Nanobody changes against a bacterial Roadblock/LAMTOR2 domain-containing protein

Target sequence: MTDTPIIMREQQYEQINAVLQKLRADSQARVVFLVDKNGQPIAIQGEIGGLDTTGLASLAAGNVAATGGMARLIGEKEFPTLSHEGERESIYISVLGRTLLVVVFDERSSLGLVKLRVRQASQELAVIFDEIARTSGERRAEDLSAFAEITDEDIDSLFR

Starting nanobody (numbered sequentially, as is the target): QVQLQESGGGLVQAGDSLRLSCAASGRTFSIGAMGWFRQAPGKEREFVAASGINTLYADSVKGRFTISRNNAKNTVYLQMNSLKPEDTAVYYCVATSWYGADVLRFASGAQYWGQGTQVTVSS

Predicted complex (target, then binder):
């Protein structure tokens, strides 16, 4: 059972993209992306054309879900970060509320730099996510209020 | 598990307009963004336009083409005005689960492809 649906405006999407673009540049990452915990991909910046980004987003969400059991066995609610080190490329995943911030990087960067820049980006994203949650709640309340105020005459006028 | 069906292609004169449509069926709740690619004879597929949370156009079509979407019908449209012979191509409808249209600038970002519809612009 999921919590309240996220309703994102284009302006908020562009704010997220700006943070991701800055994160990618500051961390020297190949690609950075945001995906929700159900695997729904949200936003991406970087070397998009050379990577199966949709598959990676889905696997990242599955990875976090699969390791959640391990976290609980040692007394953690969840792992707030995951790191996977390959020979040429590495992946850093940070859990940010209902979303995952994923950074793919190679020898042009380092885990230390990526961790630092992800921490900074997470603070910026948290502000944007709080605004999204606030405006989503307000819009739903306003929508319900509008329905409650709609009369039969108002409904008829919509079909003229 | 998403099928895309294009329609509206045909033969027109330079300067004419055409409107392409693409209807999605199947598991359409997973679609975030939809768009169009095209492929001229002997050339690689190229991005034309995409619509998700944001809207993007290839530079070659900005100001002439307009993408629009009817989410209730899971249908995307491409209004093509001021057509030129170089717009001659097979136009492919594309879709992805990403909310943003940015991944559809690249063929690798398209999870679903239609069969294509031919647009021919004679001089």
């Amino acid at each position: 059972m999921t919590d309240t649906p996220i309703i994102m405006r284009e302006q908020q999407y562009e704010q997220i993209n700006a943070v991701l673009q800055k994160l990618r540049a500051d961390s020297q990452a190949r690609v950075v992306f945001l995906v929700d915990k159900n695997g729904q991909p949200i936003a991406i910046q970087g070397e998009i054309g050379g990577l199966d980004t949709t598959g990676l987003a889905s696997l990242a969400a599955g990875n976090v879900a699969a390791t959640g059991g391990m976290a609980r066995l040692i007394g953690e609610k969840e792992f707030p970060t995951l790191s996977h080190e390959g020979e040429r490329e590495s992946i850093y995943i940070s859990v940010l509320g209902r979303t995952l911030l994923v950074v793919v990087f190679d020898e042009r960067s380092s885990l230390g730099l990526v961790k630092l820049r992800v921490r900074q980006a997470s603070q910026e994203l948290a502000v944007i996510f709080d605004e999204i949650a606030r405006t989503s709640g307000e819009r739903r309340a306003e929508d319900l209020s509008a329905f409650a105020e709609i009369t039969d005459e108002d409904i008829d006028s919509l079909f003229r | 598990q998403v099928q895309l069906q294009e329609s509206g292609g045909g033969l027109v004169q330079a300067g004419d307009s055409l409107r392409l449509s693409c209807a999605a069926s199947g598991r359409t709740f997973s679609i975030g963004a939809m768009g169009w690619f095209r492929q001229a004879p002997g050339k690689e597929r190229e991005f034309v336009a995409a619509s998700g949370i944001n809207t993007l156009y290839a530079d070659s079509v900005k100001g002439r083409f307009t993408i629009s979407r009817n989410n209730a019908k899971n249908t995307v449209y491409l209004q093509m005005n001021s057509l030129k012979p170089e717009d001659t191509a097979v136009y492919y409808c594309v879709a992805t689960s990403w909310y943003g249209a940015d991944v559809l600038r690249f063929a690798s970002g398209a999870q679903y492809w239609g069969q294509g519809t031919q647009v021919t612009v004679s001089s």

All structures and outcomes here are computed rather than measured, with each effect judged by comparing predicted interfaces.

1. Asp102→Gly changes a CDR3 residue of the nanobody that hydrogen-bonds to the target's Tyr13. This is predicted to diminish binding greatly, so the starting design remains the incumbent, the best so far. The variant cannot be placed reliably on the target. Glycine has no side chain to make that bond, and it may also loosen the loop.

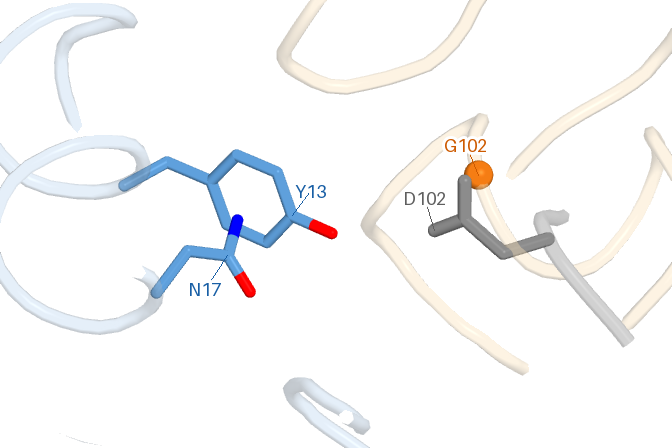
Asp102→Gly beside target Tyr13 and Asn17, with the old side chain gray, the new one orange and target residues blue. Each close-up shows one of several predicted models, with close polar atoms joined by dashes; the text counts only contacts that most of the models share.

2. In Ser30→Gly/Tyr99→Leu, the CDR1 serine only grazes the target's Gln40, while the CDR3 tyrosine rests against Gln40 and Ile42 and pairs its backbone with Pro41. The result is a predicted gain, and both changes enter the incumbent. Gly30 makes no consistent contact, and Leu99 keeps the tyrosine's partners. A smaller aliphatic side chain apparently suffices beside Ile42, though the contacts don't explain the gain or say which change supplies it.

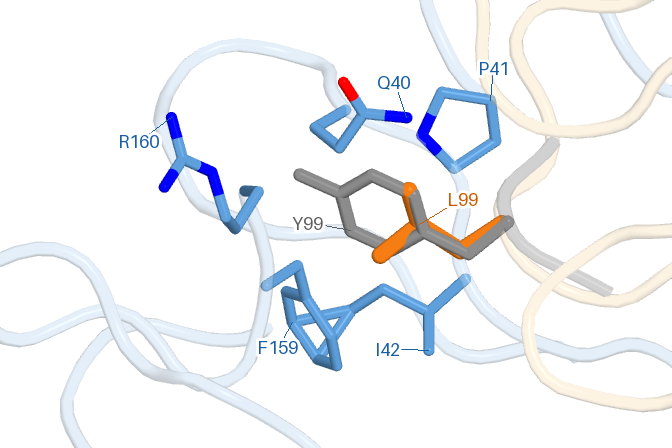
Tyr99→Leu with target Gln40, Pro41 and Ile42.

3. Ser97→Ala/Gly100→Ser alters two CDR3 positions. Ser97 touches the target's Pro41 and bonds through its backbone to Gln40, and Gly100 pairs backbones with Ile42. A large predicted loss follows, and neither change is kept. The backbone bonds survive and Ser100 adds a hydrogen bond to target Tyr13, but Ala97 leaves Pro41 and the nanobody moves. Its Ile53 loses target Glu10, and its Trp98 stops packing against target Thr54. A side chain at 100 may crowd the loop, but that change is not tested alone.

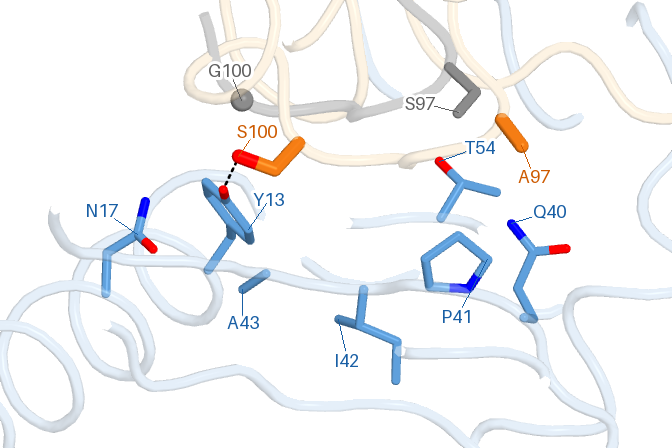
Ser97→Ala/Gly100→Ser with target Tyr13, Gln40, Pro41 and Ile42.

4. Asp102→Pro/Phe106→Thr replaces the aspartate, now bonded to the target's Tyr13 and Asn17, and a CDR3 phenylalanine lying against its Ile48 and Gly49. Predicted binding falls steeply, and the incumbent stands. No dependable complex emerges. Proline cannot make the aspartate's bonds, which could be enough to explain this, so the threonine's effect is unknown.

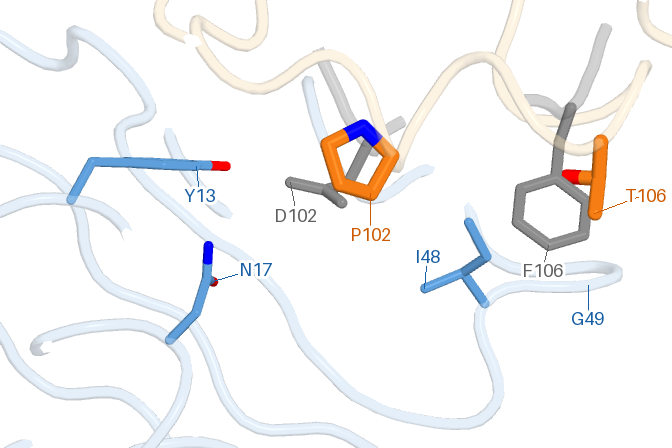
Asp102→Pro/Phe106→Thr with target Tyr13, Asn17, Ile48 and Gly49.

5. Asp102→Arg reverses the charge of the side chain that bonds to the target's Tyr13 and Asn17. It is predicted to diminish binding severely and is dropped. The modelled placement is again unreliable. Arginine is long and donates hydrogen bonds, so it is probably a poor substitute for a short acceptor.

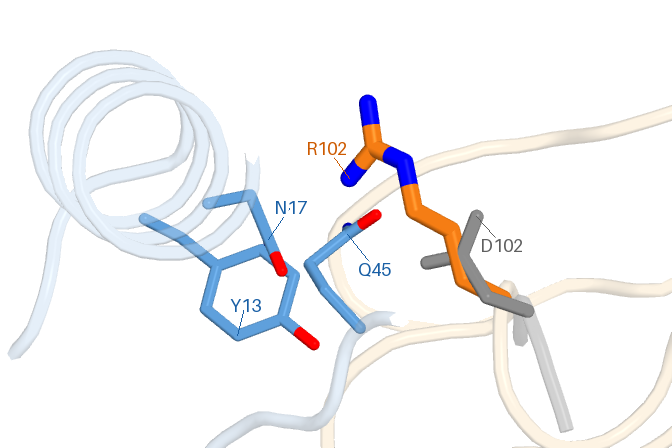
Asp102→Arg near target Tyr13, Asn17 and Gln45.

6. Gln111→Glu puts a charge on a CDR3 residue that leans against the target's Thr54. Predicted binding is essentially unchanged, and the incumbent keeps glutamine. Glu111 holds the contact and adds a hydrogen bond to Thr54. The nanobody's Trp98 and Ser108 gain bonds to target Thr53 and the Gly50 backbone, respectively, while Trp98 loses its packing against Thr54. These trades may cancel, particularly as a charged group pays to shed its water.

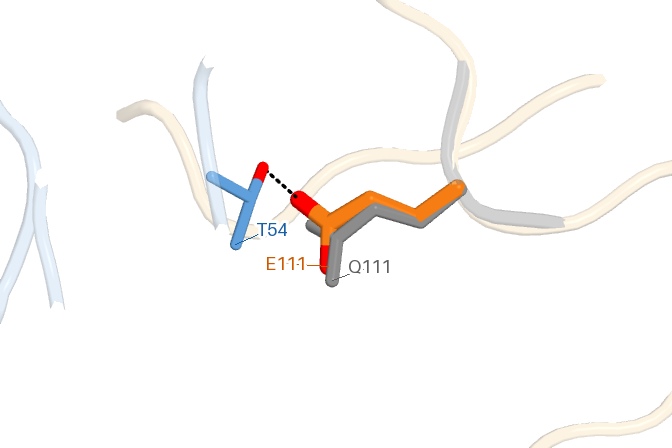
Gln111→Glu at target Thr54, with the old binder overlaid on the new pose.

7. Phe106→Met/Ser108→Asp changes the CDR3 stretch facing the target's Ile48 and Gly49, which the phenylalanine lies against and the serine just brushes. The pair is predicted to boost binding and is carried forward. Met106 has no lasting contact, while Asp108 settles against Gly49. The nanobody's Ile53 trades target Glu10 for Arg9, and its Asn54 gains a hydrogen bond to Glu14. Its Trp98 switches its bond from Thr54 to Thr53, and its Ser97 lets go of Gln40. The aromatic ring seems dispensable, and the gain may come from this wider adjustment, but neither change can be credited alone.

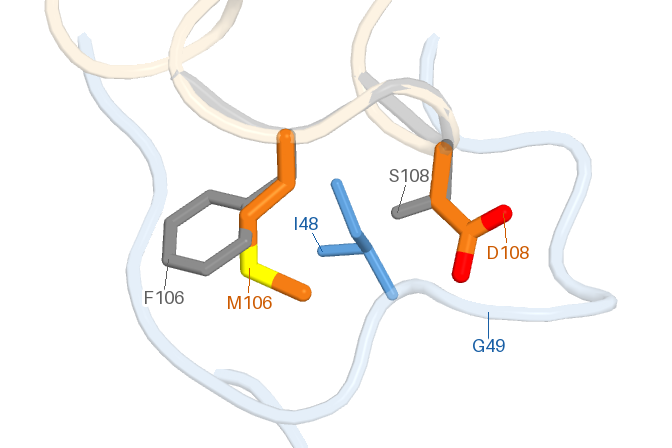
Phe106→Met/Ser108→Asp at target Ile48 and Gly49, with the old binder overlaid on the new pose.

8. Ser97→Pro replaces a residue that now touches only the target's Pro41. This brings a predicted gain, and proline joins the incumbent. Pro97 sits against target Thr54 instead, and the nanobody's Gln111 gives up its packing there. The ring offers nonpolar surface and restricts the backbone, which plausibly steadies the neighbouring Trp98 in its binding position.

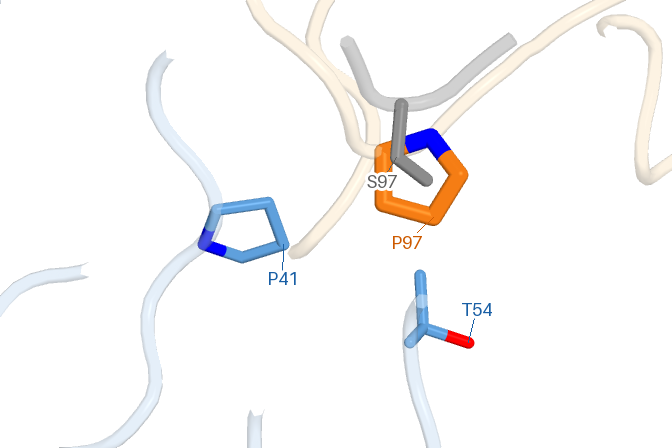
Ser97→Pro with target Pro41 and Thr54.

9. Thr55→Arg/Gln111→Tyr changes a CDR2 threonine that skims the target's Glu10 and the glutamine, now hydrogen-bonded to the target's Thr54. The outcome is a predicted loss, so both are discarded. Arg55 still hardly reaches Glu10, whereas Tyr111 bonds to target Asp52, Thr53 and Thr54. The nanobody repositions, gaining backbone bonds to target Pro41 and Ile42 and a contact with Ile48, but its Ile53 loses target Arg9. The move may cost more than the new bonds return, though the contacts alone don't explain the loss.

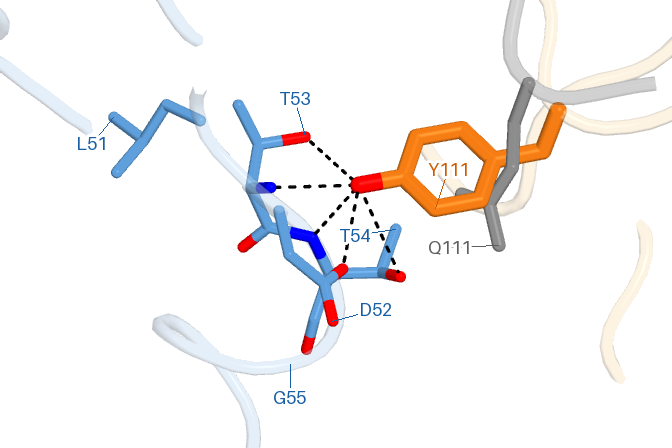
Gln111→Tyr with target Asp52, Thr53 and Thr54.

10. Asp102→Ala trims the side chain that bonds to the target's Tyr13 and Asn17 and also rests against Tyr13. A large loss is predicted, and the aspartate stays. Ala102 makes no stable contact, and the nanobody's Ile53 slips from target Arg9. New contacts with target Glu10, Pro41 and Gly50 don't compensate. Because alanine lacks glycine's flexibility and also fares badly, the missing carboxylate is the likely cause.

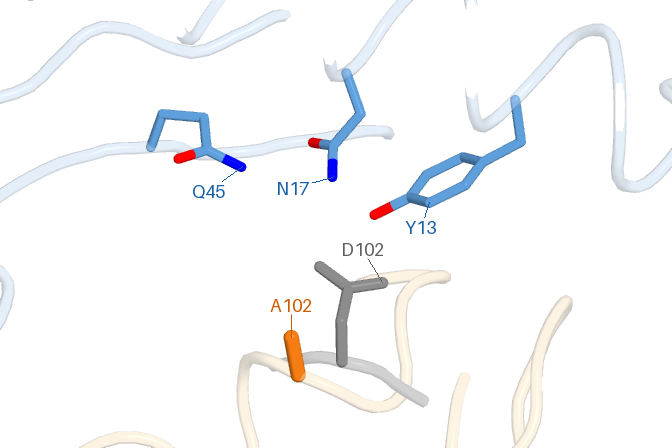
Asp102→Ala near target Tyr13, Asn17 and Gln45.

11. Leu99→Val/Asp102→Thr introduces two beta-branched residues. The leucine now contacts and pairs backbones with the target's Ile42, and the aspartate holds its Tyr13 and Asn17. Together they are predicted to diminish binding sharply and are set aside. The nanobody sits differently, with Val99 touching Ile42 without the backbone bond and Thr102 scarcely reaching either partner. A hydroxyl seems unable to replace the carboxylate, although valine may share the blame.

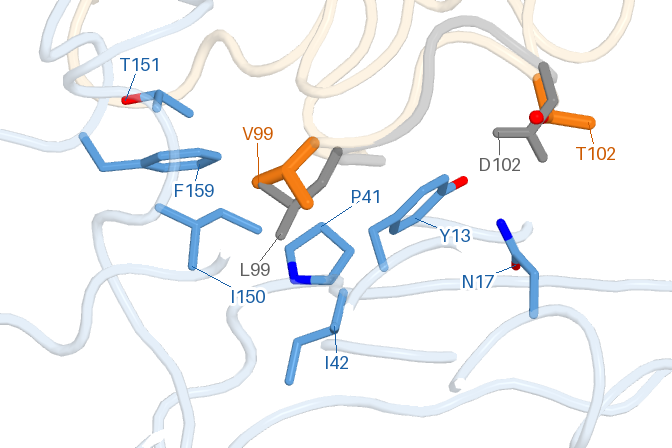
Leu99→Val/Asp102→Thr with target Tyr13, Asn17, Pro41 and Ile42.

12. Ile53→Phe/Leu99→Phe enlarges the CDR2 isoleucine nestled against the target's Met8, Arg9 and Tyr13, along with the leucine at the target's Ile42. Predicted binding drops heavily, leaving the incumbent in place. Phe53 keeps Met8 and Tyr13 but exchanges Arg9 for Ile155, while Phe99 abandons Ile42 for Leu158. The nanobody's Asp102 also loses target Asn17. The rings appear to engage the target's C-terminal tail at the main site's expense. Tyrosine was tolerated at 99 earlier, so ring size there is unlikely to be the whole explanation.

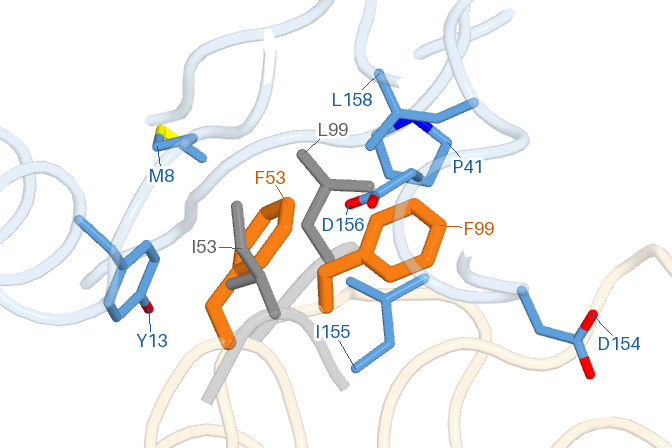
Ile53→Phe/Leu99→Phe with target Met8, Tyr13, Ile155 and Leu158.

13. Ile53→Lys/Gly109→Ala changes the same isoleucine at the target's Met8, Arg9 and Tyr13, plus a CDR3 glycine at the fringe of the target's Ile48. This is a large predicted loss and goes no further. The variant finds no trustworthy placement. Lysine may bring an unwelcome charge to a largely nonpolar contact near Arg9, or alanine may strain the loop.

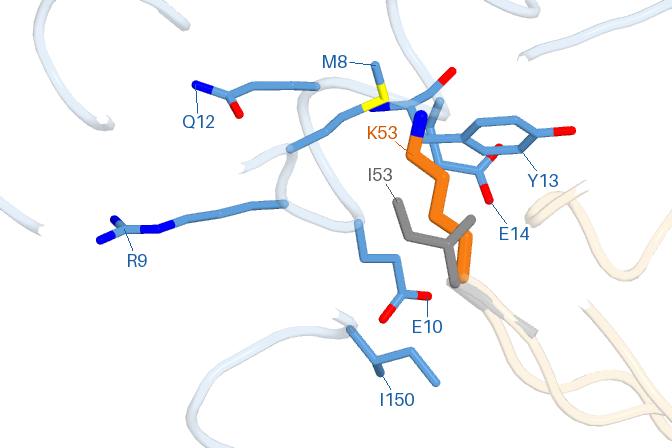
Ile53→Lys near target Met8, Arg9, Glu10 and Tyr13, with the variant overlaid on the earlier design's pose.

14. Gly52→Thr adds a side chain at a CDR2 position with no regular target contact. The change is predicted to diminish binding greatly, so glycine is retained. Thr52 gains no partner, yet the nanobody's placement changes. Contacts don't account for this, but glycine may permit the loop shape that presents the nanobody's Ile53 and Asn54.

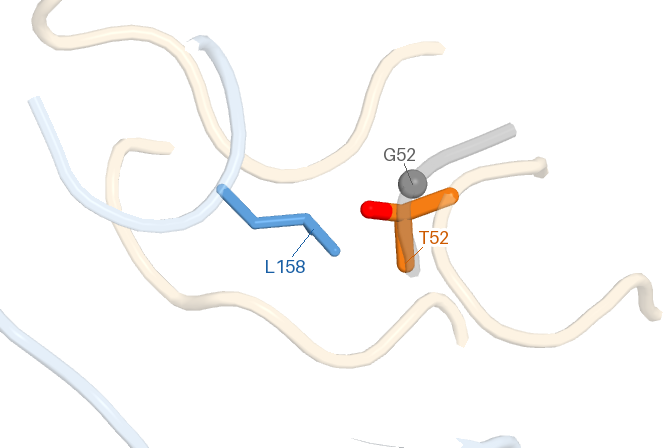
Gly52→Thr with target Leu158.

15. Val103→Met lengthens a CDR3 residue that sits against the target's Ile44. The predicted loss is large, and the incumbent keeps valine. Met103 reaches target Ile48 and Thr53 as well, but the nanobody is displaced. Its Pro97 picks up target Gln40 and Pro41, and its Trp98 trades packing against Thr54 for a hydrogen bond. Meanwhile its Ile53 loses Arg9 and its Leu99 loses the backbone bond to Ile42. The longer chain probably acts as a wedge.

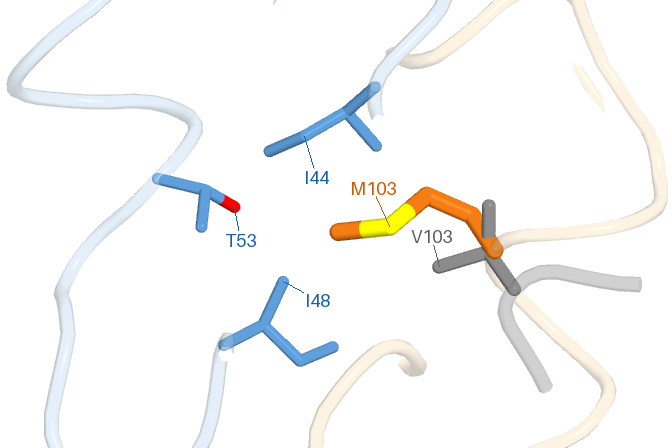
Val103→Met with target Ile44, Ile48 and Thr53.

16. Gly52→Trp/Ile53→Trp places large rings at the contact-free glycine and at the isoleucine that meets the target's Met8, Arg9 and Tyr13. Binding is predicted to diminish drastically, and neither is adopted. Trp52 merely brushes target Ile150, and Trp53 keeps Tyr13 but gives up Met8 and Arg9 for Leu158. CDR2 probably cannot hold this much bulk in its original arrangement.

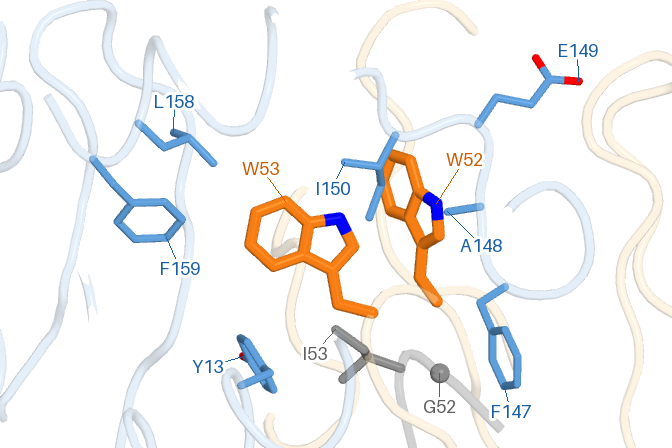
Gly52→Trp/Ile53→Trp with target Tyr13, Ile150 and Leu158.

The best design is the incumbent from trial 8, carrying Ser30→Gly/Ser97→Pro/Tyr99→Leu/Phe106→Met/Ser108→Asp. Its interface is modelled with confidence, and it shows a large predicted gain over the start.

Final sequence: QVQLQESGGGLVQAGDSLRLSCAASGRTFGIGAMGWFRQAPGKEREFVAASGINTLYADSVKGRFTISRNNAKNTVYLQMNSLKPEDTAVYYCVATPWLGADVLRMADGAQYWGQGTQVTVSS

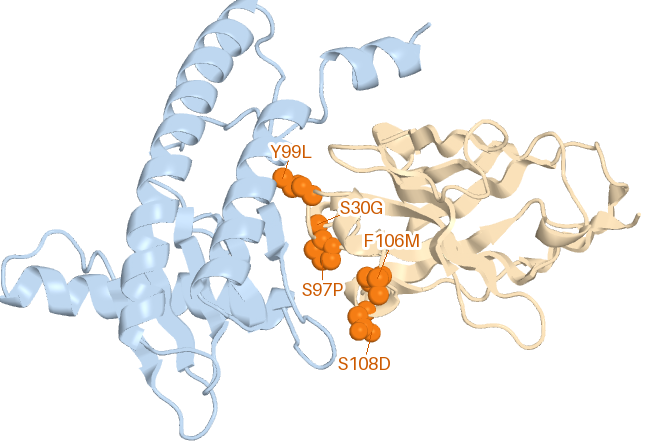
The whole final complex, with the target pale blue, the binder pale orange and side chains that differ from the start as orange spheres.

Against this target, the predictions favor a CDR3 built around Trp98, which lies against the target's Phe33, Pro41 to Ile44, Thr53, Thr54 and Ala57. It is never changed, so its importance is inferred from contacts. The best-supported requirement is the nanobody's Asp102, a short, acidic acceptor for target Tyr13 and Asn17. Every variant replacing it is a large predicted loss.

Around these, the predictions favor proline at nanobody position 97, leucine at 99 with its backbone paired to target Ile42, and compact valine at 103 against target Ile44. In CDR2 they favor glycine at 52 and a medium, nonpolar side chain at 53 for target Met8, Arg9 and Tyr13, although 53 is only changed in pairs. The untested Asn54 supplies a hydrogen bond to target Glu14. The nanobody's rim looks more tolerant, with Met106 and Asp108 favored together and either glutamine or glutamate suiting 111.

The predictions argue against bulk at nanobody positions 52, 53 and 103, and against extra contacts that come with moving the nanobody or pulling it away from its main partners.